Student: What is the target, and where does the binder sit?

Tutor: It is MoaE, an archaeal protein of molybdenum cofactor biosynthesis. The binder, a nanobody, covers a site made of helices, strands and loops, with exposed tryptophans among charged side chains. All structures and outcomes here are computed, with each effect judged from how a prediction model rates the interface.

Student: Here is the target: MGVHIRVVDENLDSNKLRRHIEEEGCGSIVSFVGLTRGVDEGNKVKRLEFDAWEEKLPEVLTKIANDAVSRFQVKSIVIAHRIGSVDPSQEIVCIHVGSTHRKEGFIACSWLIDELKKQAPLWKKEIRDDGEYWKSGLG

And the starting nanobody, numbered sequentially rather than by an antibody scheme: QVQLVESGGGLVQAGGSLRLSCAASGSISSPASAGWYRQAPGKQRELVAAITVLGFTKYADSVKGRFTLSRDNAKNTVYLQMNSLKPEDTAVYYCNVEDGEEYWGQGTQVTVSS

Predicted complex (target, then binder):
């Protein structure tokens, strides 16, 4: 089983999560770490809030990861995403891809980010000094 | 070039119903993520309802149970069925579609009278 999915309402530690990659046969790990910036449209962002179909989100992320394994022949995938409240500069999402060679790892990682944004039952609200705003996308 | 055309807005008495349509023209992935937003005078645009590629939905608390978002992939059209309308639902309603790019419609006015 080369896929590890975490959906949590607590701080992520992308370096620690990387340990779930099954390194046997991997010559590459490609990683993406999504962060929160503290300003949007000139306004201070106090925090983000993520709403989700909490029981369906892990299922969707697992499906996306399994599709990536099949499509790109990568060996191991970690996807972790926050739900609930996320403070500025905290890690929102991380993706790690273990693969034999680097090329398929980069392709899979990019594809995984795009498919997560398209398919995940997950929405982002910005809590700013001027109000609260559900964003049209995940960024 | 993708264009979004909203229709179905108008004047309706409180308690009434309206159905908004948002039709996409041009080349767009089907299905796509879509949503409806509204903006009353002097207020910021707020989310009303959204739907993901896989059909998962989110509704604003103020409209849950009254509004239903649906889509017809064959027509590249997203609908918002608005029942039990209240004066506070009065706003310009905008549709949004995301398909790698973000697209917005021109807006359609909904006015709910007492």
């Amino acid at each position: 089983m080369g896929v590890h999915i975490r959906v949590v309402d607590e701080n992520l530690d992308s370096n620690k999560l990387r340990r779930h990659i099954e390194e046997e046969g991997c010559g590459s790990i490609v990683s993406f770490v999504g962060l929160t910036r503290g300003v949007d449209e000139g306004n201070k962002v106090k925090r983000l809030e993520f709403d989700a179909w909490e029981e369906k989100l892990p299922e969707v992320l697992t499906k996306i990861a399994n599709d990536a394994v099949s499509r790109f022949q990568v060996k191991s995938i970690v996807i972790a995403h926050r739900i609930g409240s996320v403070d500025p500069s905290q890690e929102i999402v991380c993706i790690h891809v273990g693969s034999t060679h680097r090329k398929e790892g980069f392709i899979a990682c990019s594809w995984l980010i795009d498919e997560l944004k398209k398919q995940a039952p997950l929405w982002k609200k910005e809590i700013r000094d001027d109000g609260e705003y559900w964003k049209s996308g995940l960024g | 070039q993708v264009q979004l055309v909203e229709s179905g807005g108008g004047l309706v008495q409180a308690g009434g119903s309206l159905r908004l349509s948002c039709a996409a023209s041009g080349s767009i992935s089907s299905p796509a993520s879509a949503g409806w937003y509204r903006q009353a005078p002097g207020k910021q645009r707020e989310l009303v309802a959204a739907i993901t590629v896989l059909g998962f939905t989110k509704y604003a608390d103020s409209v849950k149970g009254r509004f239903t978002l649906s889509r017809d992939n064959a027509k590249n059209t997203v609908y918002l069925q608005m029942n039990s309308l209240k004066p506070e639902d009065t706003a310009v309603y905008y549709c949004n579609v995301e398909d790698g790019e973000e697209y917005w419609g021109q807006g359609t006015q909904v006015t709910v009278s007492s």

What does V53I+K58H do in the binder's CDR2?

Tutor: V53 lies against target K118, sharing a backbone hydrogen bond. K58 forms a salt bridge with target D51 and rests on W123 and W134. The variant is predicted to bind more weakly. I53 adds contact with target Q119, while H58 keeps both tryptophans and hydrogen-bonds to D51. Losing that salt bridge may matter, though new ones appear elsewhere.

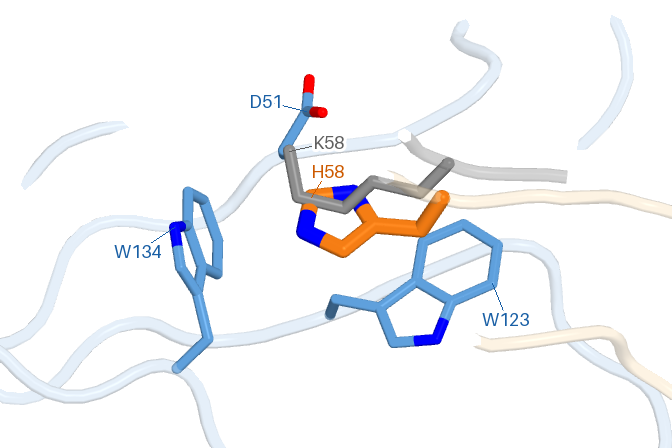
K58H beside target D51, W123 and W134, with the old side chain gray, the new one orange and the target blue. Only one of the repeated predictions is pictured each time, with dashes for its possible hydrogen bonds; the text follows the consensus of the predictions, so the two can differ.

Student: What about T57V+N96F?

Tutor: T57, in CDR2, hydrogen-bonds through its backbone to target W53, and N96, in CDR3, grazes target S136. The modelled interaction gets much weaker. F96 lies against S136, but V57 loses the bond to W53, perhaps because the loop shifts. Either mutation could be responsible.

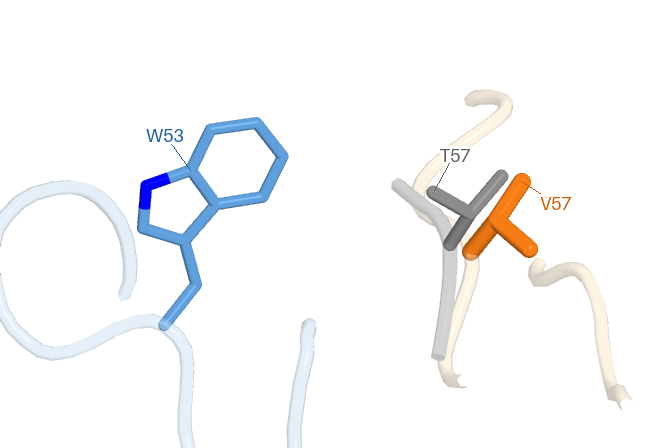
T57V with target W53.

Student: And V53I+K58F?

Tutor: Again, valine starts on target K118, and lysine on D51 and the tryptophans. This pair is predicted to improve binding and becomes the baseline. I53 reaches target Q119, and F58 contacts D51, W123 and W134. Only position 58 differs from the histidine variant, suggesting that a nonpolar ring suits the tryptophans and the salt bridge is dispensable.

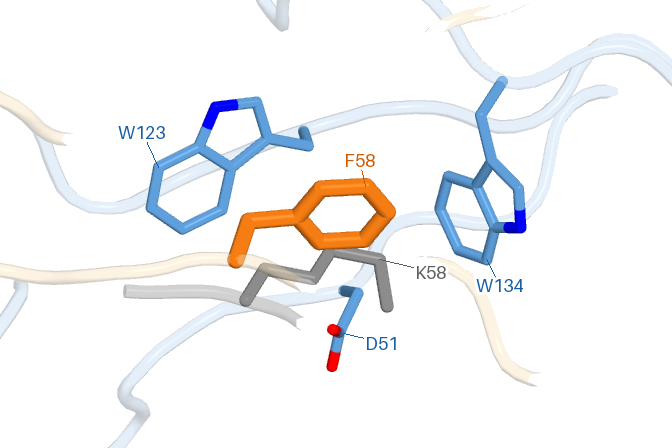
K58F with target D51, W123 and W134.

Student: What happens with T52D?

Tutor: T52, in CDR2, rests against target Q119 and W123. The mutation is predicted to impair binding severely, and no reliable pose emerges. Burying a negative charge beside a tryptophan is probably costly.

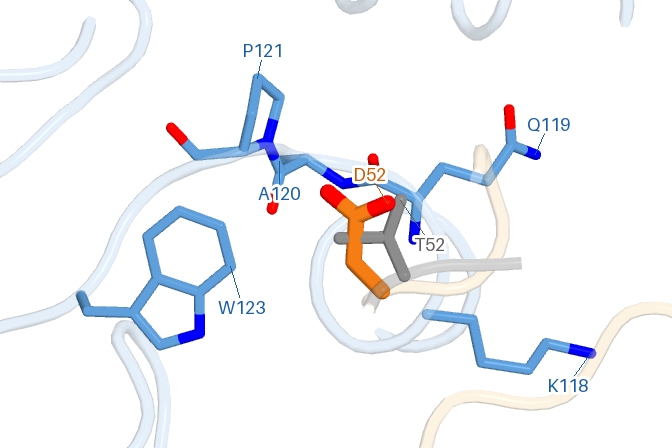
T52D laid onto the baseline's pose, with target K118, Q119, A120, P121 and W123.

Student: How does S33A+L54D fare?

Tutor: S33, in CDR1, touches target K118, while L54, in CDR2, lies on V60 and Q119. Predicted binding is far weaker, and the model cannot place the nanobody confidently. Aspartate seems a poor partner for the target's nonpolar V60, but the lost serine may contribute.

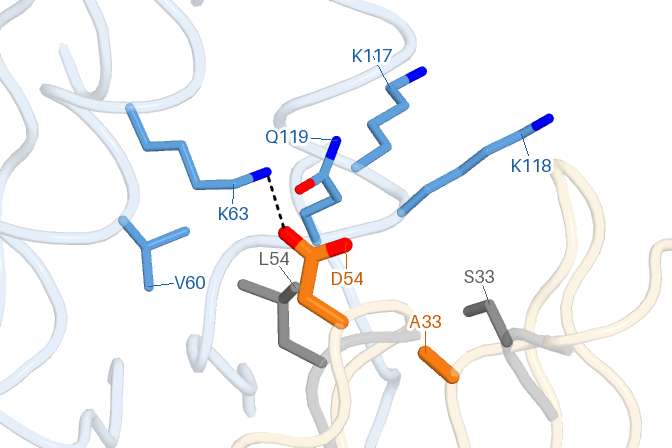
L54D and S33A with target V60, K63, K117, K118 and Q119.

Student: What does P31I+T52N do?

Tutor: P31, in CDR1, has no consistent target contact, and T52 sits on target Q119 and W123. The modelled interaction gets stronger, so both mutations enter the baseline. I31 makes no steady contact either, but N52 hydrogen-bonds to the backbone of target Q119 and A120. Framework Y37 also gains hydrogen bonds to target S136. The neutral amide plausibly satisfies the exposed backbone, though this pair cannot apportion credit.

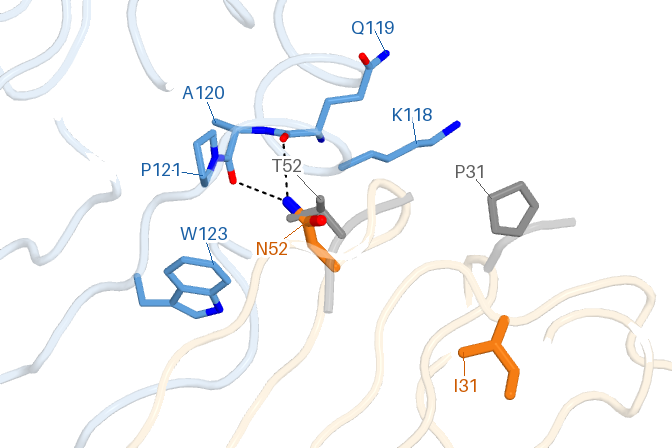
T52N and P31I with target K118, Q119, A120, P121 and W123.

Student: And A50S?

Tutor: A50, in CDR2, nestles against target W123 and S136. The variant is predicted to bind much more weakly. S50 hydrogen-bonds to W123, but binder L47 loses contact with target K135 and S136, and binder N96 loses its bond to S136. A hydroxyl here may disturb the surrounding fit.

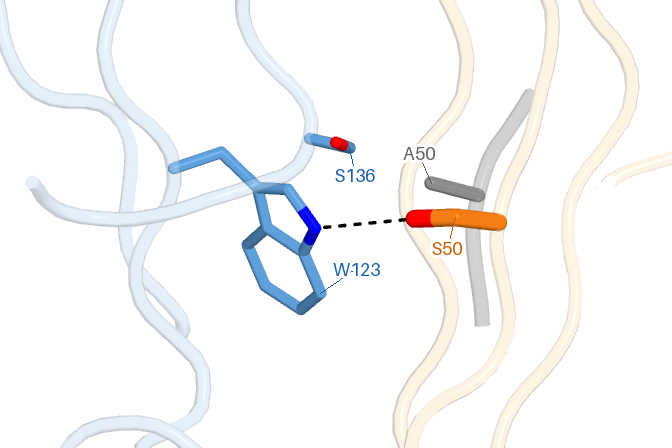
A50S with target W123 and S136.

Student: What about N52F?

Tutor: N52 holds the backbone of target Q119 and A120. Phenylalanine is predicted to impair binding greatly, leaving no dependable pose. Its ring cannot make those hydrogen bonds and is probably too bulky.

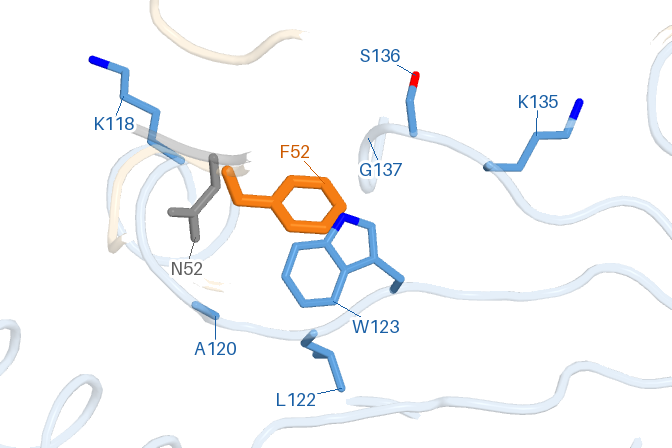
N52F laid onto the baseline's pose, with target K118, A120, L122, W123, K135, S136 and G137.

Student: How does I53Q+F58L compare?

Tutor: I53 touches target K118 and Q119, and F58 lies on W123 and W134. The modelled interaction weakens. Q53 forms a backbone bond with K118 but loses Q119, while L58 still reaches both tryptophans. Leucine may cover them less well than a flat ring, but the two effects are not separated.

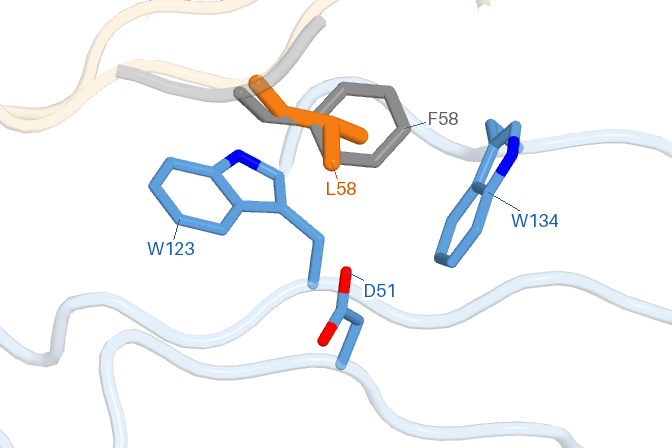
F58L with target D51, W123 and W134.

Student: And S29T+A32S, in CDR1?

Tutor: Neither original residue touches the target consistently in this baseline. Predicted binding is essentially unchanged, and the baseline stays. The replacements make no steady contact either, which probably explains the tolerance.

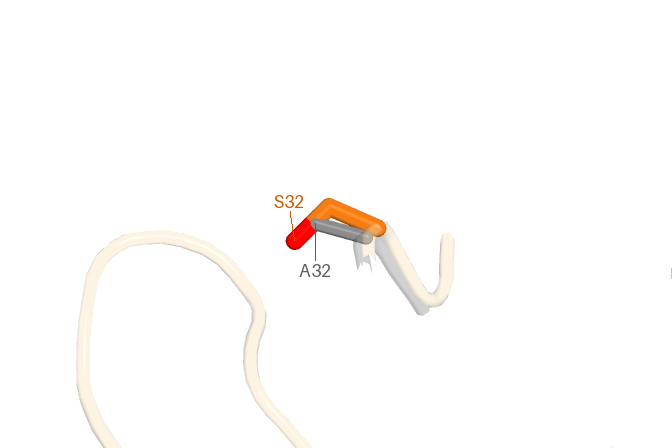
A32S, with no target residue close enough to be drawn.

Student: What does F56V+T57V do?

Tutor: Binder F56, in CDR2, fits among target W53, K56, V60 and P121, and T57 makes its backbone bond to W53. The pair is predicted to bind far more weakly, with no credible pose. Valine probably cannot fill the ring's space, although T57V also appears in an earlier large loss.

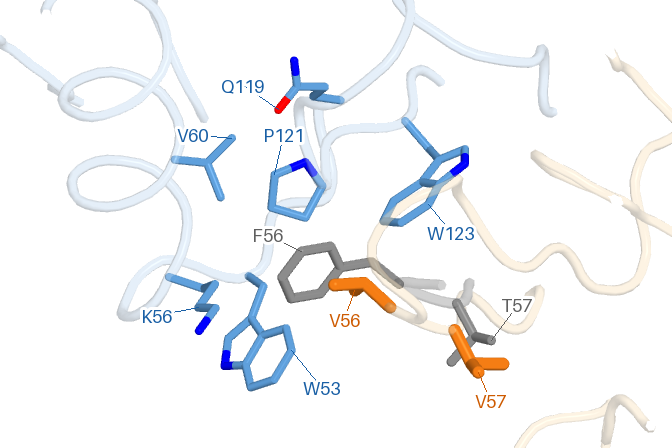
F56V and T57V with target W53, K56, V60, Q119, P121 and W123.

Student: What about S33N?

Tutor: In the current baseline, S33 has no steady target contact. Asparagine is predicted to bind more tightly and is carried forward. N33 hydrogen-bonds to the backbone of target K117, and binder I53 regains the backbone bond to K118 that it lost with P31I+T52N. The longer side chain apparently spans a gap that serine cannot.

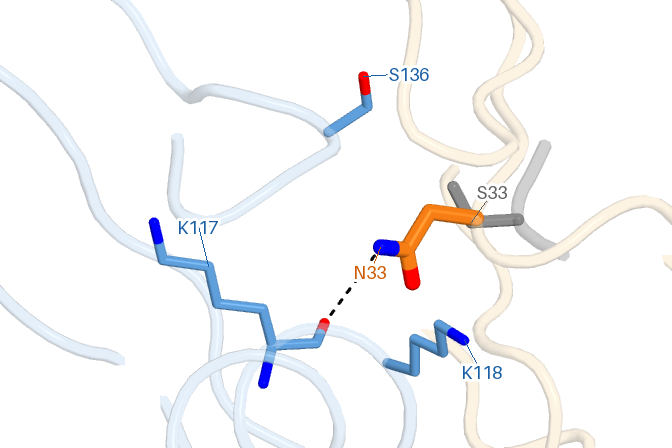
S33N with target K117, K118 and S136.

Student: And G35H+T57M?

Tutor: G35, in CDR1, just brushes target S136, and T57 bonds to target W53. The modelled interaction becomes much weaker. M57 keeps that backbone bond. H35 lies against S136, while binder Y37 and L47 lose their packing there. Histidine may crowd its neighbours, though methionine could share the blame.

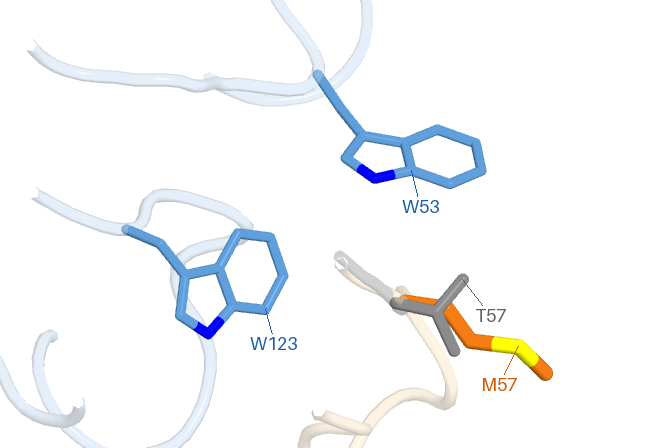
T57M with target W53 and W123.

Student: How does F58Y+N96Q fare?

Tutor: F58 contacts target D51, W123 and W134, and N96 hydrogen-bonds to target S136. Together the mutations are predicted to impair binding. Y58 keeps the same partners, but Q96 has no steady contact, and binder Y37 also lets go of S136. A looser hold on that serine may explain the decline.

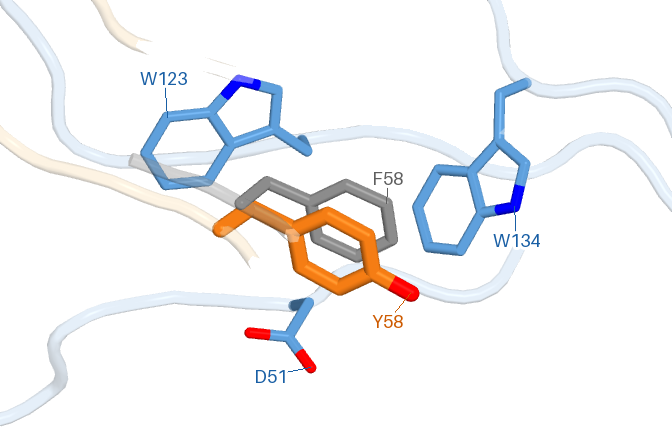
F58Y with target D51, W123 and W134.

Student: What happens with the reversion N52T?

Tutor: N52 bonds to the backbone of target Q119 and A120. With threonine back, predicted binding is much weaker. T52 rests on Q119 and W123 without those bonds, and binder Y37 loses its hydrogen bonds to target S136. This isolates position 52 and supports asparagine as the useful half of P31I+T52N.

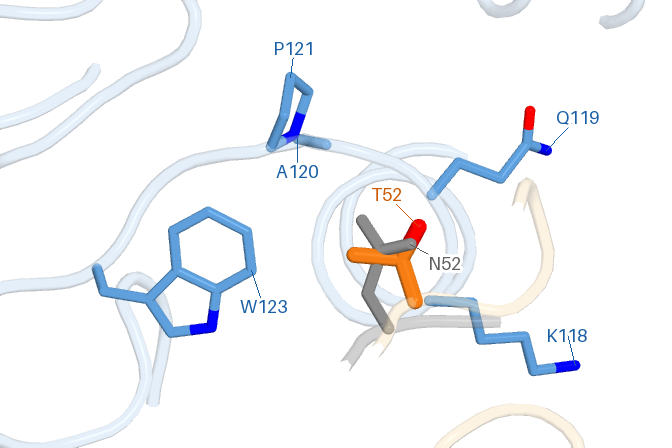
N52T with target K118, Q119, A120, P121 and W123.

Student: And F58Y alone?

Tutor: F58 again starts against target D51, W123 and W134. The variant is predicted to bind far more weakly, a larger drop than with N96Q alongside. Y58 keeps those partners, yet binder Y37 loses its bonds to target S136, and L47 loses target K135. The added hydroxyl may nudge the pose. The contacts do not explain why N96Q softens the loss.

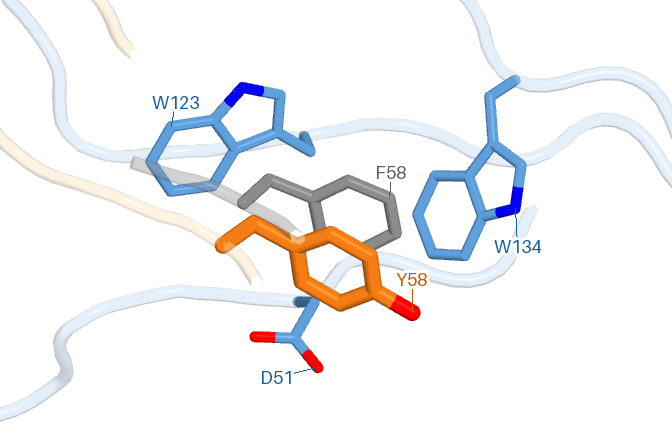
F58Y with target D51, W123 and W134.

Student: What does L54W do?

Tutor: L54 lies on target V60 and Q119. The modelled interaction gets weaker. W54 keeps both, reaches target K56 and K63, and hydrogen-bonds to Q119. However, binder N33 and I53 lose their bonds to the backbone of target K117 and K118. The large ring seems to win local contacts by displacing these anchors.

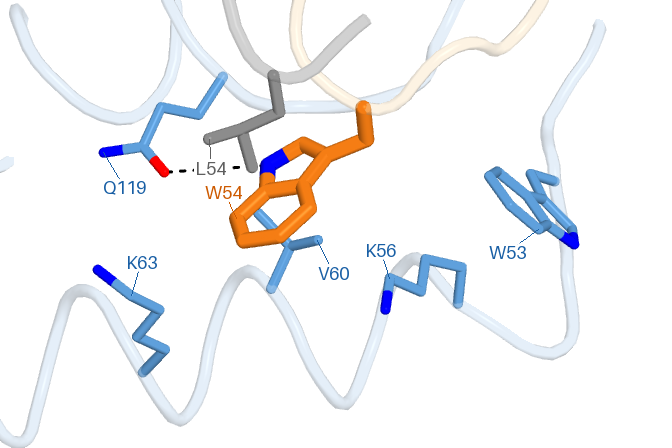
L54W with target W53, K56, V60, K63 and Q119.

Student: Which design comes out best overall?

Tutor: The baseline carrying P31I+S33N+T52N+V53I+K58F. It is predicted to bind much more tightly than the start, with a confidently modelled interface.

Its sequence is: QVQLVESGGGLVQAGGSLRLSCAASGSISSIANAGWYRQAPGKQRELVAAINILGFTFYADSVKGRFTLSRDNAKNTVYLQMNSLKPEDTAVYYCNVEDGEEYWGQGTQVTVSS

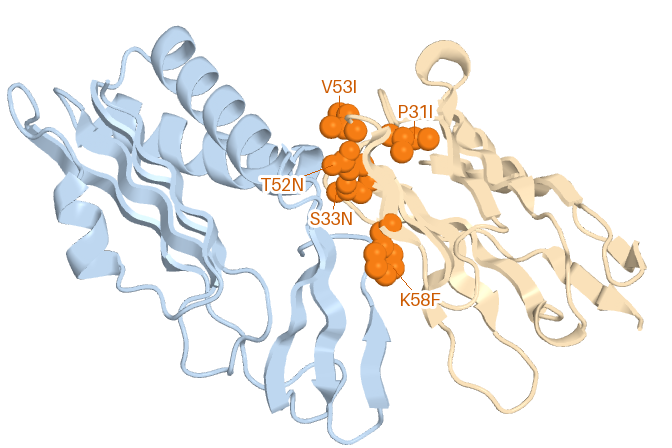
The final complex, with the target pale blue, the binder pale orange and side chains that differ from the start as orange spheres.

Student: So what does this target want from a binder?

Tutor: The predictions favor neutral amides facing its backbone: binder N33 for target K117, and N52 for Q119 and A120. They also favor nonpolar packing from CDR2, with F58 on target W123 and W134, and L54 against V60. The best design keeps F56 in the patch around target W53 and P121, and backbone bonds from I53 and T57, though those positions are never changed alone. Around target S136, the predictions favor a small nonpolar A50, with binder Y37 and N96 supplying hydrogen bonds.

They disfavor charge or bulk at binder position 52, an added hydroxyl at 50 or 58, and tryptophan at 54. Extra contacts are no guarantee, as several variants gain them while loosening the hold on target K117, K118 or S136, and their predicted binding falls.